Side-chain variants of a nanobody against a Helicobacter recombinase domain protein

A surface that mixes arginine and lysine with exposed hydrocarbon poses a double problem, since a partner must cover the nonpolar groups without stranding charges away from water. Such a site, formed by helices and loops of a Helicobacter resolvase/invertase-type recombinase catalytic domain-containing protein, was the target of the nanobodies compared here.

Target sequence: MHYYIYPAGRTGRTLGKMLDYCEMNATYSFIDDSKKGITLKEQASRIKSQLEKNEAEIVIALTQGIAITQSRMAKLIKNLKTLEINRYFGNEFIQKIILRVCQKAQIEVQRLSSRGGGIY

Starting nanobody: EVQLVESGGGLVQPGGSLRLSCAASGRSFSLMDMAWYRQAPGKGRELVAGIDVLDDTDYADSVKGRFTISRDNAKNTLYLQMNSLRPEDTAVYYCVAIFDLGLEGVSTDPSSYPYWGQGTLVTVSS

This is the structural model for those sequences.
């Protein structure tokens, strides 16, 4: 499975490191509209083809639990919808990967517990 | 469980340099946010420098340009290079860590960190 991580911010780059640690058969790359060569628009045809074939998924990777995150989430979803992309993962996927990291490393994520199971 | 052991403190003259080390236990070192905190006599604990799981760093304004935080994941060791030391840098220095996976970065709130070393004393005096 290939994961398109959108955008390449702090949460997205951390998700990449977590996938490297716990998902040995997964690959990932970034979508970032601030970076030429990896914008959503530039990759849309490839992404749509891979989604239709179930070869890839999109993960929206934003820090949760603050008001600016909600407006940023809506903007990224709108960008996807404008290009007729209606399938993506969010916080529930990221939390699943965090739990897999914790299980593999035999650790407990401290701030995850204090934030009610979300990424903030 | 994470264990943190600091070393490298001592007595140094103003303008001198010291390098602090913090040895950490476990294979999860590269997944931790880590920082140096300090506590001067009669004062609260304050953030000196932090480094997150992505190696992004942050510094207190009072140490910017003088102190450098770094880590070596192969040796499970966190470092603080302290240059141009001043009497105001006199404190017990603590290594701290959390498994936050770097999602929010370094914190200025000491209560955010569950793992603390025992501390190493740095005295800057003529």
């Amino acid at each position: 499975m290939h994961y398109y991580i959108y955008p390449a911010g702090r949460t997205g780059r951390t998700l990449g490191k977590m996938l490297d640690y716990c998902e040995m058969n997964a690959t990932y790359s970034f979508i970032d509209d601030s970076k030429k060569g990896i914008t959503l628009k530039e990759q849309a045809s490839r992404i749509k083809s891979q989604l239709e074939k179930n070869e890839a998924e999109i993960v929206i990777a934003l820090t949760q639990g603050i008001a600016i995150t909600q407006s940023r989430m809506a903007k990224l979803i709108k960008n996807l919808k404008t290009l007729e992309i209606n399938r993506y993962f969010g916080n529930e996927f990221i939390q699943k990967i965090i739990l897999r990291v914790c299980q593999k490393a035999q650790i407990e994520v401290q701030r995850l517990s204090s934030r009610g199971g979300g990424i903030y | 469980e994470v264990q943190l052991v600091e070393s490298g403190g001592g007595l140094v003259q103003p303008g001198g340099s010291l390098r602090l080390s913090c040895a950490a236990s476990g294979r999860s070192f590269s997944l931790m946010d880590m920082a140096w905190y300090r506590q001067a006599p009669g004062k609260g604990r304050e953030l000196v420098a932090g480094i997150d799981v992505l190696d992004d760093t942050d510094y207190a304004d009072s140490v910017k340009g003088r102190f450098t935080i770094s880590r070596d994941n192969a040796k499970n060791t966190l470092y603080l290079q302290m240059n141009s030391l001043r009497p105001e840098d006199t404190a017990v220095y603590y290594c701290v860590a959390i498994f936050d996976l770097g999602l929010e970065g370094v914190s200025t709130d000491p209560s955010s960190y569950p793992y603390w070393g025992q501390g190493t004393l740095v005295t800057v005096s003529s």

All structures were predicted, and every effect on binding was judged from the modelled interface rather than measured. Each variant was made from and compared with the incumbent, the best design up to that point. Numbering is sequential along each chain, with no antibody scheme, and residues are the nanobody's unless assigned to the target.

F99Y/E104I/G105Y, all in CDR3, was predicted to diminish binding. Originally F99 lay against target I107, E104 formed a salt bridge with target R111, and G105 grazed target R10. The variant could not be placed reliably, so lost charge pairing and added bulk remained only possible explanations.

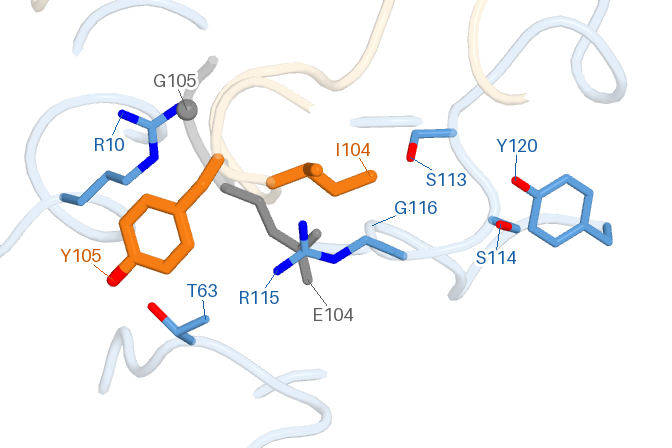
E104I and G105Y near target R10, R115 and Y120, with old side chains gray, new ones orange and target residues blue. The close-ups each come from a single predicted structure, whose polar contacts are dashed; a bond that most other predictions lack is treated as absent in the text.

The calculation disfavored D52K. In CDR2, D52 had paired with target R10, and the lysine variant had no dependable pose. Reversing the charge probably turned attraction into repulsion.

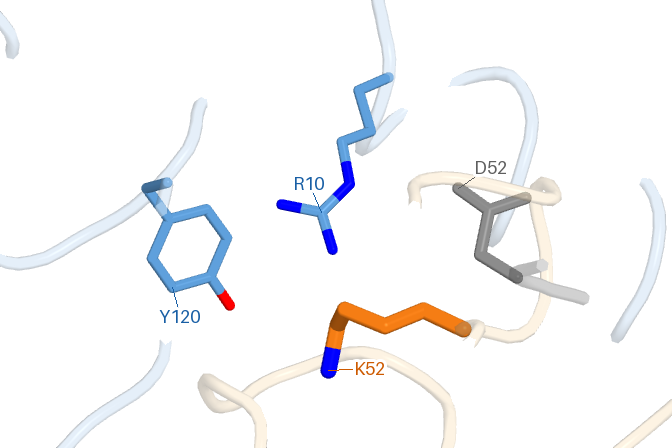
D52K with target R10 and Y120.

S28G/D33M/P114L was expected to be a stronger binder and became the incumbent. In CDR1, S28 had skimmed target A105 and I107, whereas the G28 backbone hydrogen-bonded to target Y21. M33 reached target R115 where aspartate had lacked a steady partner, and CDR3 position 114 exchanged target Q110 for R111. The pose shifted, drawing R27 to target K104 and A105 and breaking the backbone bond between F99 and target Q110. No single mutation could be credited.

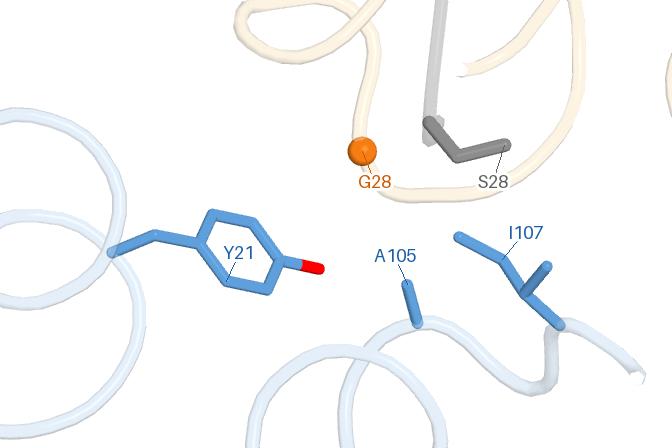
S28G with target Y21, A105 and I107.

The partial reversion G28S/L114P was predicted to weaken binding. S28 still hydrogen-bonded to target Y21, but P114 lost contact with target R111, R27 left target K104 and A105, and L31 left target K17. Since M33 remained, G28, L114 or both appeared to contribute to the preceding gain.

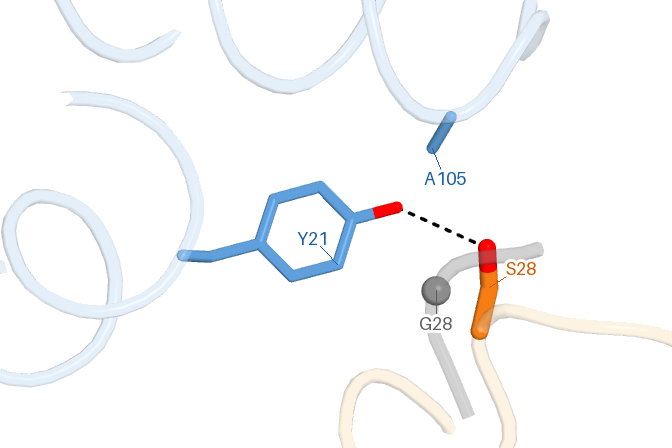
G28S beside target Y21 and A105.

L31D/L54R was strongly disfavored. L31 in CDR1 had rested on target K17, Y21 and V101, and L54 in CDR2 on target R10, R13 and K17. No reliable complex emerged. Burying a carboxylate in a largely nonpolar patch and placing arginine among positive charges were both plausible costs.

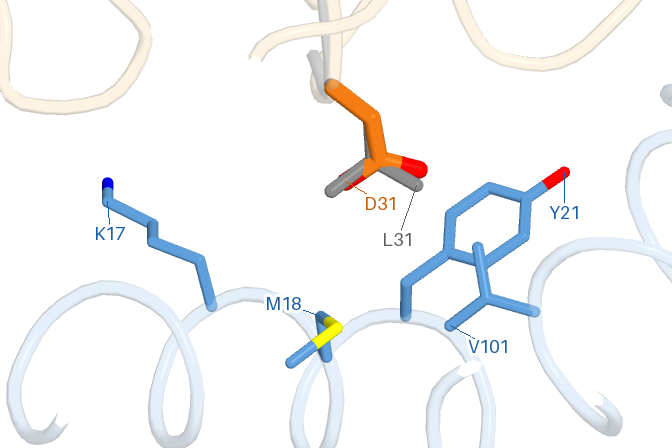
L31D laid onto the earlier pose, with target K17, M18, Y21 and V101.

L103G was predicted to boost binding and was carried forward. The CDR3 leucine had touched target T11, while the glycine backbone hydrogen-bonded to target R10. I98 also gained target L112, although some contacts disappeared, including that of M33 with target R115. Removing the side chain may have let the loop settle into a better conformation.

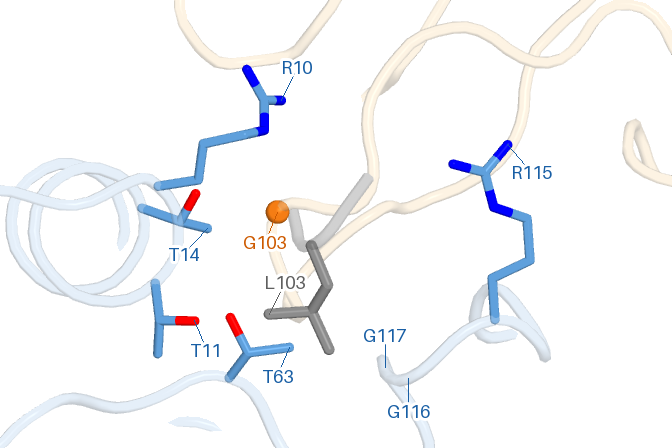
L103G with target R10, T11 and T14.

A much weaker binder was expected from D52N/D56L/G103K. Both CDR2 aspartates had formed salt bridges with target R10, which the G103 backbone also engaged. The variant lacked a trustworthy pose, perhaps because it removed negative charge and added a positive one around the same arginine.

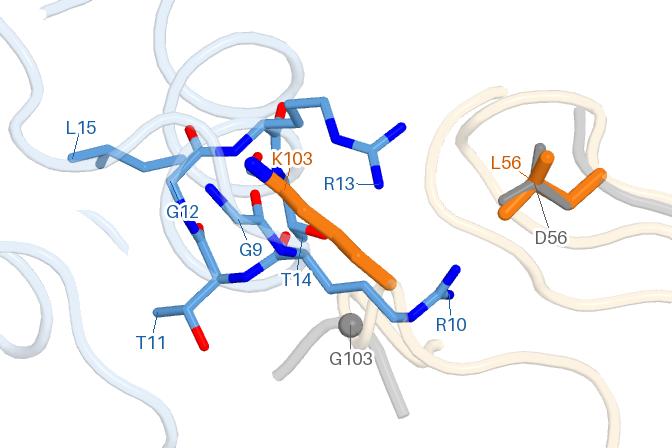
G103K and D56L laid onto the earlier pose, near target R10, T11, R13 and T14.

G28V was disfavored by the calculation. Valine settled against target Y21, which glycine by now only brushed, and E104 gained hydrogen bonds. However, R27 lost its bond to the target K104 backbone and L31 lost target V101, suggesting that the branched side chain displaced its CDR1 neighbors.

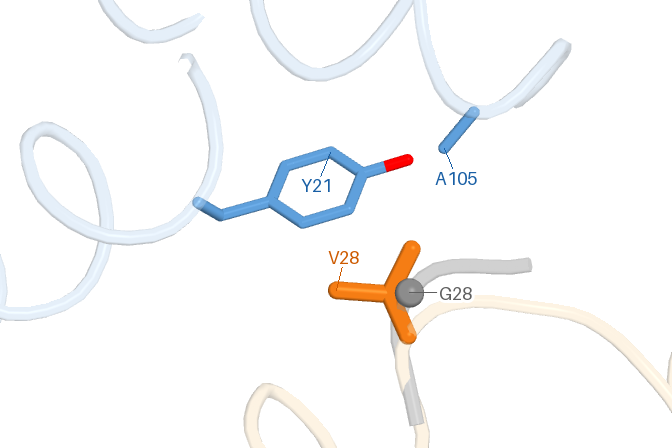
G28V with target Y21 and A105.

L101M/E104Y/S107E left predicted binding essentially unchanged and was not retained. Within CDR3, methionine occupied the same hydrophobic cluster as leucine, made of target M18, I98, V101 and L112. Y104 additionally reached target T63 and Q64, and E107 turned a glancing contact with target R115 into a salt bridge. The added contacts brought no net benefit, possibly because they were offset by the cost of shedding water.

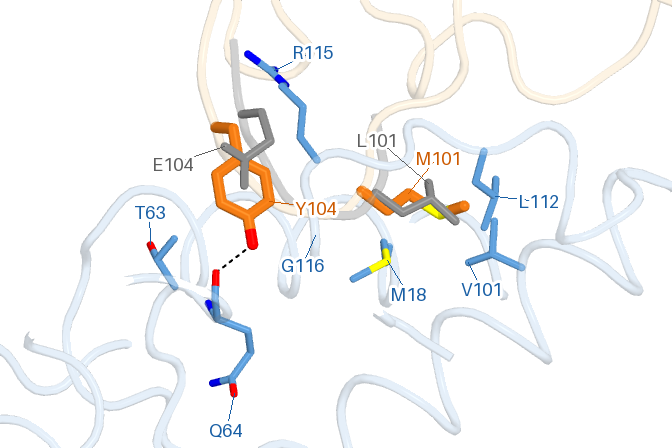
L101M and E104Y with target M18, T63, Q64, V101, L112 and R115.

R27K was about neutral in the calculation, and the incumbent stayed. Lysine kept contact with target A105 but gave up target Q106 and the hydrogen bond to the target K104 backbone, while D100 gained target S113. That hydrogen bond therefore seemed dispensable.

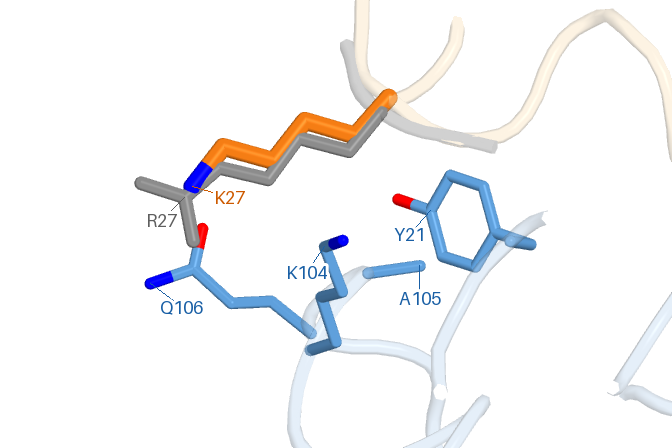
R27K beside target K104, A105 and Q106.

I98W was predicted to diminish binding sharply. This CDR3 isoleucine had fitted against target L112 and S113, and with tryptophan the nanobody could not be positioned with confidence. The indole was probably too large for the space.

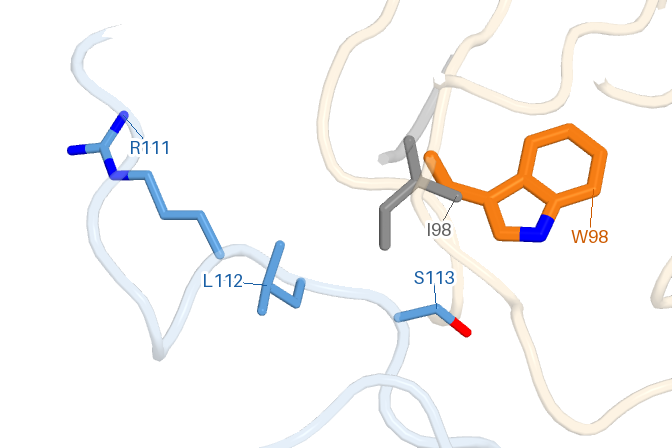
I98W laid onto the earlier pose, with target R111, L112 and S113.

F99Y/S107M was expected to be a far weaker binder. Y99 kept target I107 but lost target L112 and the backbone pairing with target S113, while M107 lacked even serine's light contact with target R115. L31 also withdrew from target M18 and V101. A hydroxyl may be unwelcome in the nonpolar surroundings of position 99, although F99Y was never tested alone.

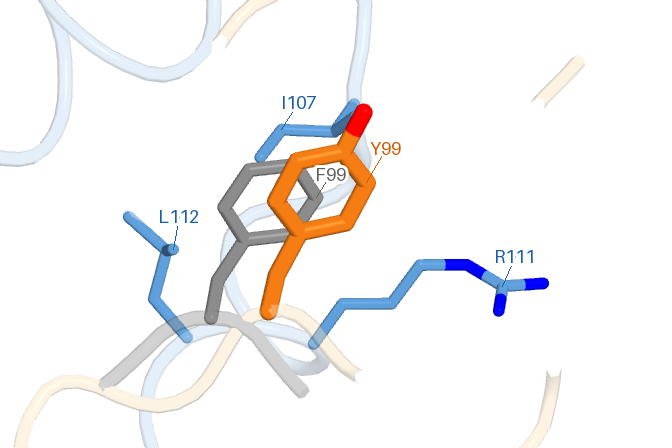
F99Y with target I107, R111 and L112.

The calculation heavily disfavored L54Y. Leucine had lain along target R10, R13 and K17, whose long side chains offer hydrocarbon as well as charge. The variant gave no credible pose, so a poor fit of the larger, rigid ring could only be inferred.

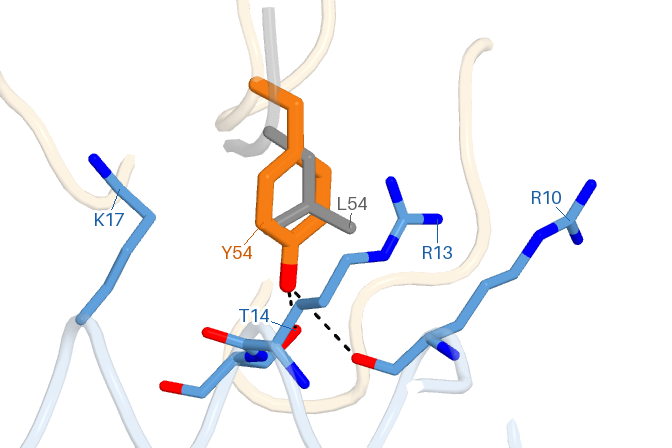
L54Y among target R10, R13, T14 and K17.

For R27E/G103R, predicted binding fell steeply. E27 retained only target A105, and R103 kept the backbone bond to target R10 while adding contact with target G116. Similar losses at position 27 had been harmless with lysine, so the contacts explained little. Charge reversal at 27, or a new cation beside target R10, may have been responsible.

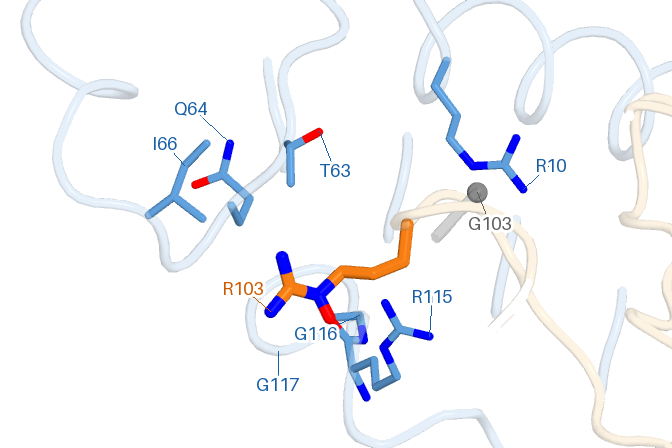
G103R near target R10, R115 and G116.

R27Y/G28S was strongly disfavored. Tyrosine stayed against target A105 and Q106 without arginine's bond to the target K104 backbone, and serine hydrogen-bonded to target Y21. Meanwhile L31 lost target V101 and V53 lost target K17. As with valine, a side chain at 28 may have gained local contact at the expense of the wider fit, but Y27 could share the blame.

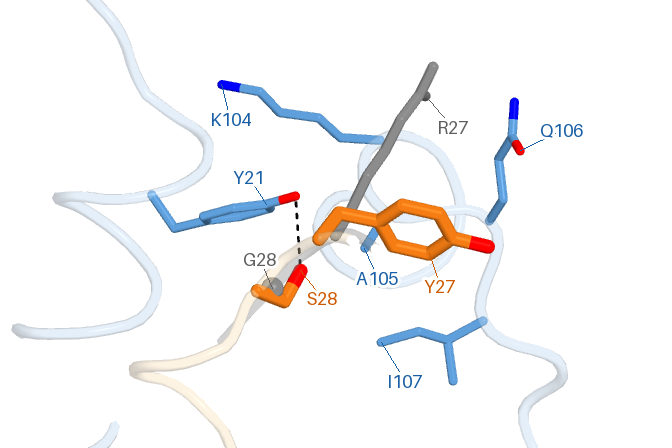
R27Y and G28S with target Y21, K104, A105 and Q106.

D56I made no appreciable difference to predicted binding and was not kept. A salt bridge with target R10 gave way to marginal contact with target R10 and R13. The acid at 56 thus appeared optional, perhaps because D52 remained to pair with that arginine.

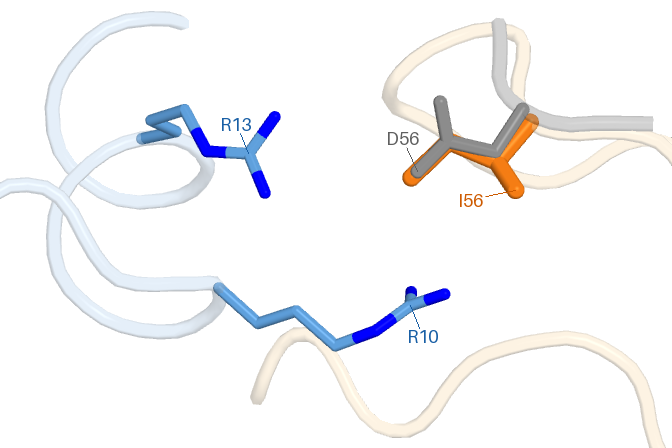
D56I beside target R10 and R13.

G28I/F99I was expected to be a weaker binder. I28 pressed against target A105 and I107, where glycine had offered little, and R27 lost target A105 and Q106. I99 held target I107 but, like tyrosine, lost target L112 and the backbone bond to target S113. Around target R10, D100 replaced D56 as a salt-bridge partner. Either mutation could have caused the decline.

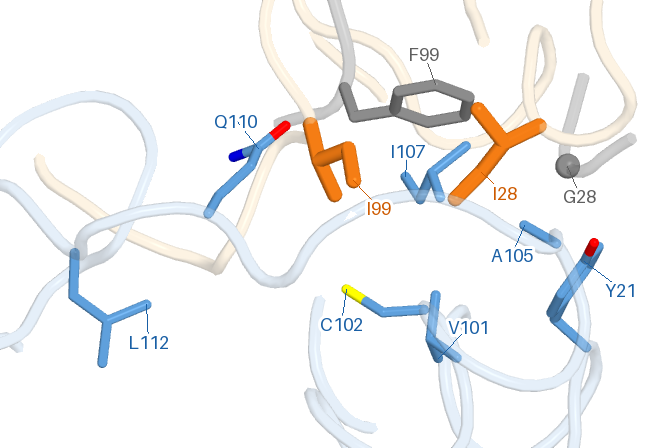
F99I and G28I with target Y21, A105, I107 and L112.

L31F/G105E was favored by the calculation and became the incumbent. Phenylalanine covered the same target residues as leucine, K17, M18, Y21 and V101, and may have filled that patch more completely. E105 lay against target R10, which glycine had scarcely reached, bringing a complementary charge though no salt bridge. The S30 and V53 backbones gained hydrogen bonds to target K17, which lost its packing with V53 and L54 and came near the like-charged framework R71. The two mutations' contributions were not separated.

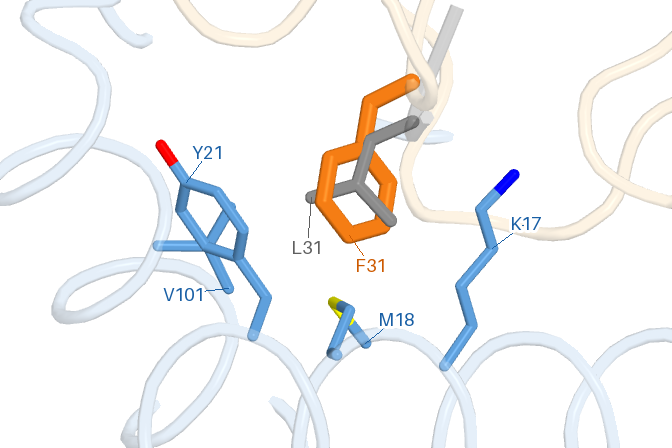
L31F with target K17, M18, Y21 and V101.

The best design overall carried S28G/L31F/D33M/L103G/G105E/P114L. Its interface was modelled with confidence, and it was predicted to bind far better than the starting nanobody.

Final nanobody: EVQLVESGGGLVQPGGSLRLSCAASGRGFSFMMMAWYRQAPGKGRELVAGIDVLDDTDYADSVKGRFTISRDNAKNTLYLQMNSLRPEDTAVYYCVAIFDLGGEEVSTDPSSYLYWGQGTLVTVSS

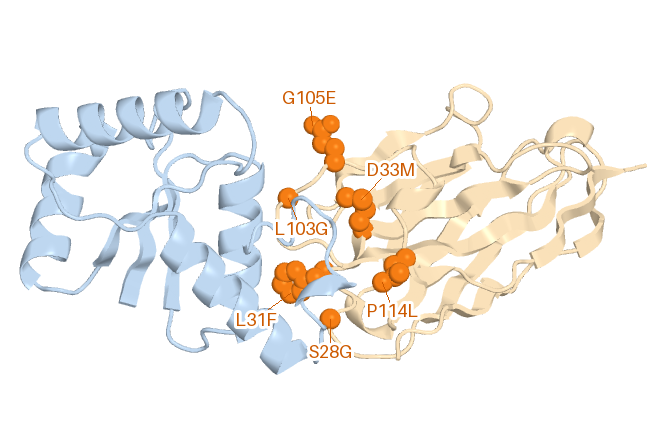
The final complex, with the target pale blue, the nanobody pale orange and side chains that differ from the start as orange spheres.

Taken together, the predictions favored closely fitting hydrophobic side chains at the center of the interface: phenylalanine at 31 against target M18, Y21 and V101, leucine or possibly methionine at 101 in the adjoining cluster, and isoleucine at 98 with phenylalanine at 99 along the target I107 to S113 segment. Around target R10 they favored aspartate at 52, leucine at 54 and glycine at 103, with glutamate at 105 accompanying F31. Glycine at 28 and leucine at 114 were preferred as a pair, whereas position 27 tolerated lysine and 56 tolerated isoleucine.

The predictions argued against large aromatic rings at 54 or 98 and against lysine at 52. On the less direct evidence of combined mutations, they also disfavored cations at 54 or 103, an acid at 31 and replacement of F99. Every variant that restored a side chain at 28 fared worse, even when that side chain made a new contact.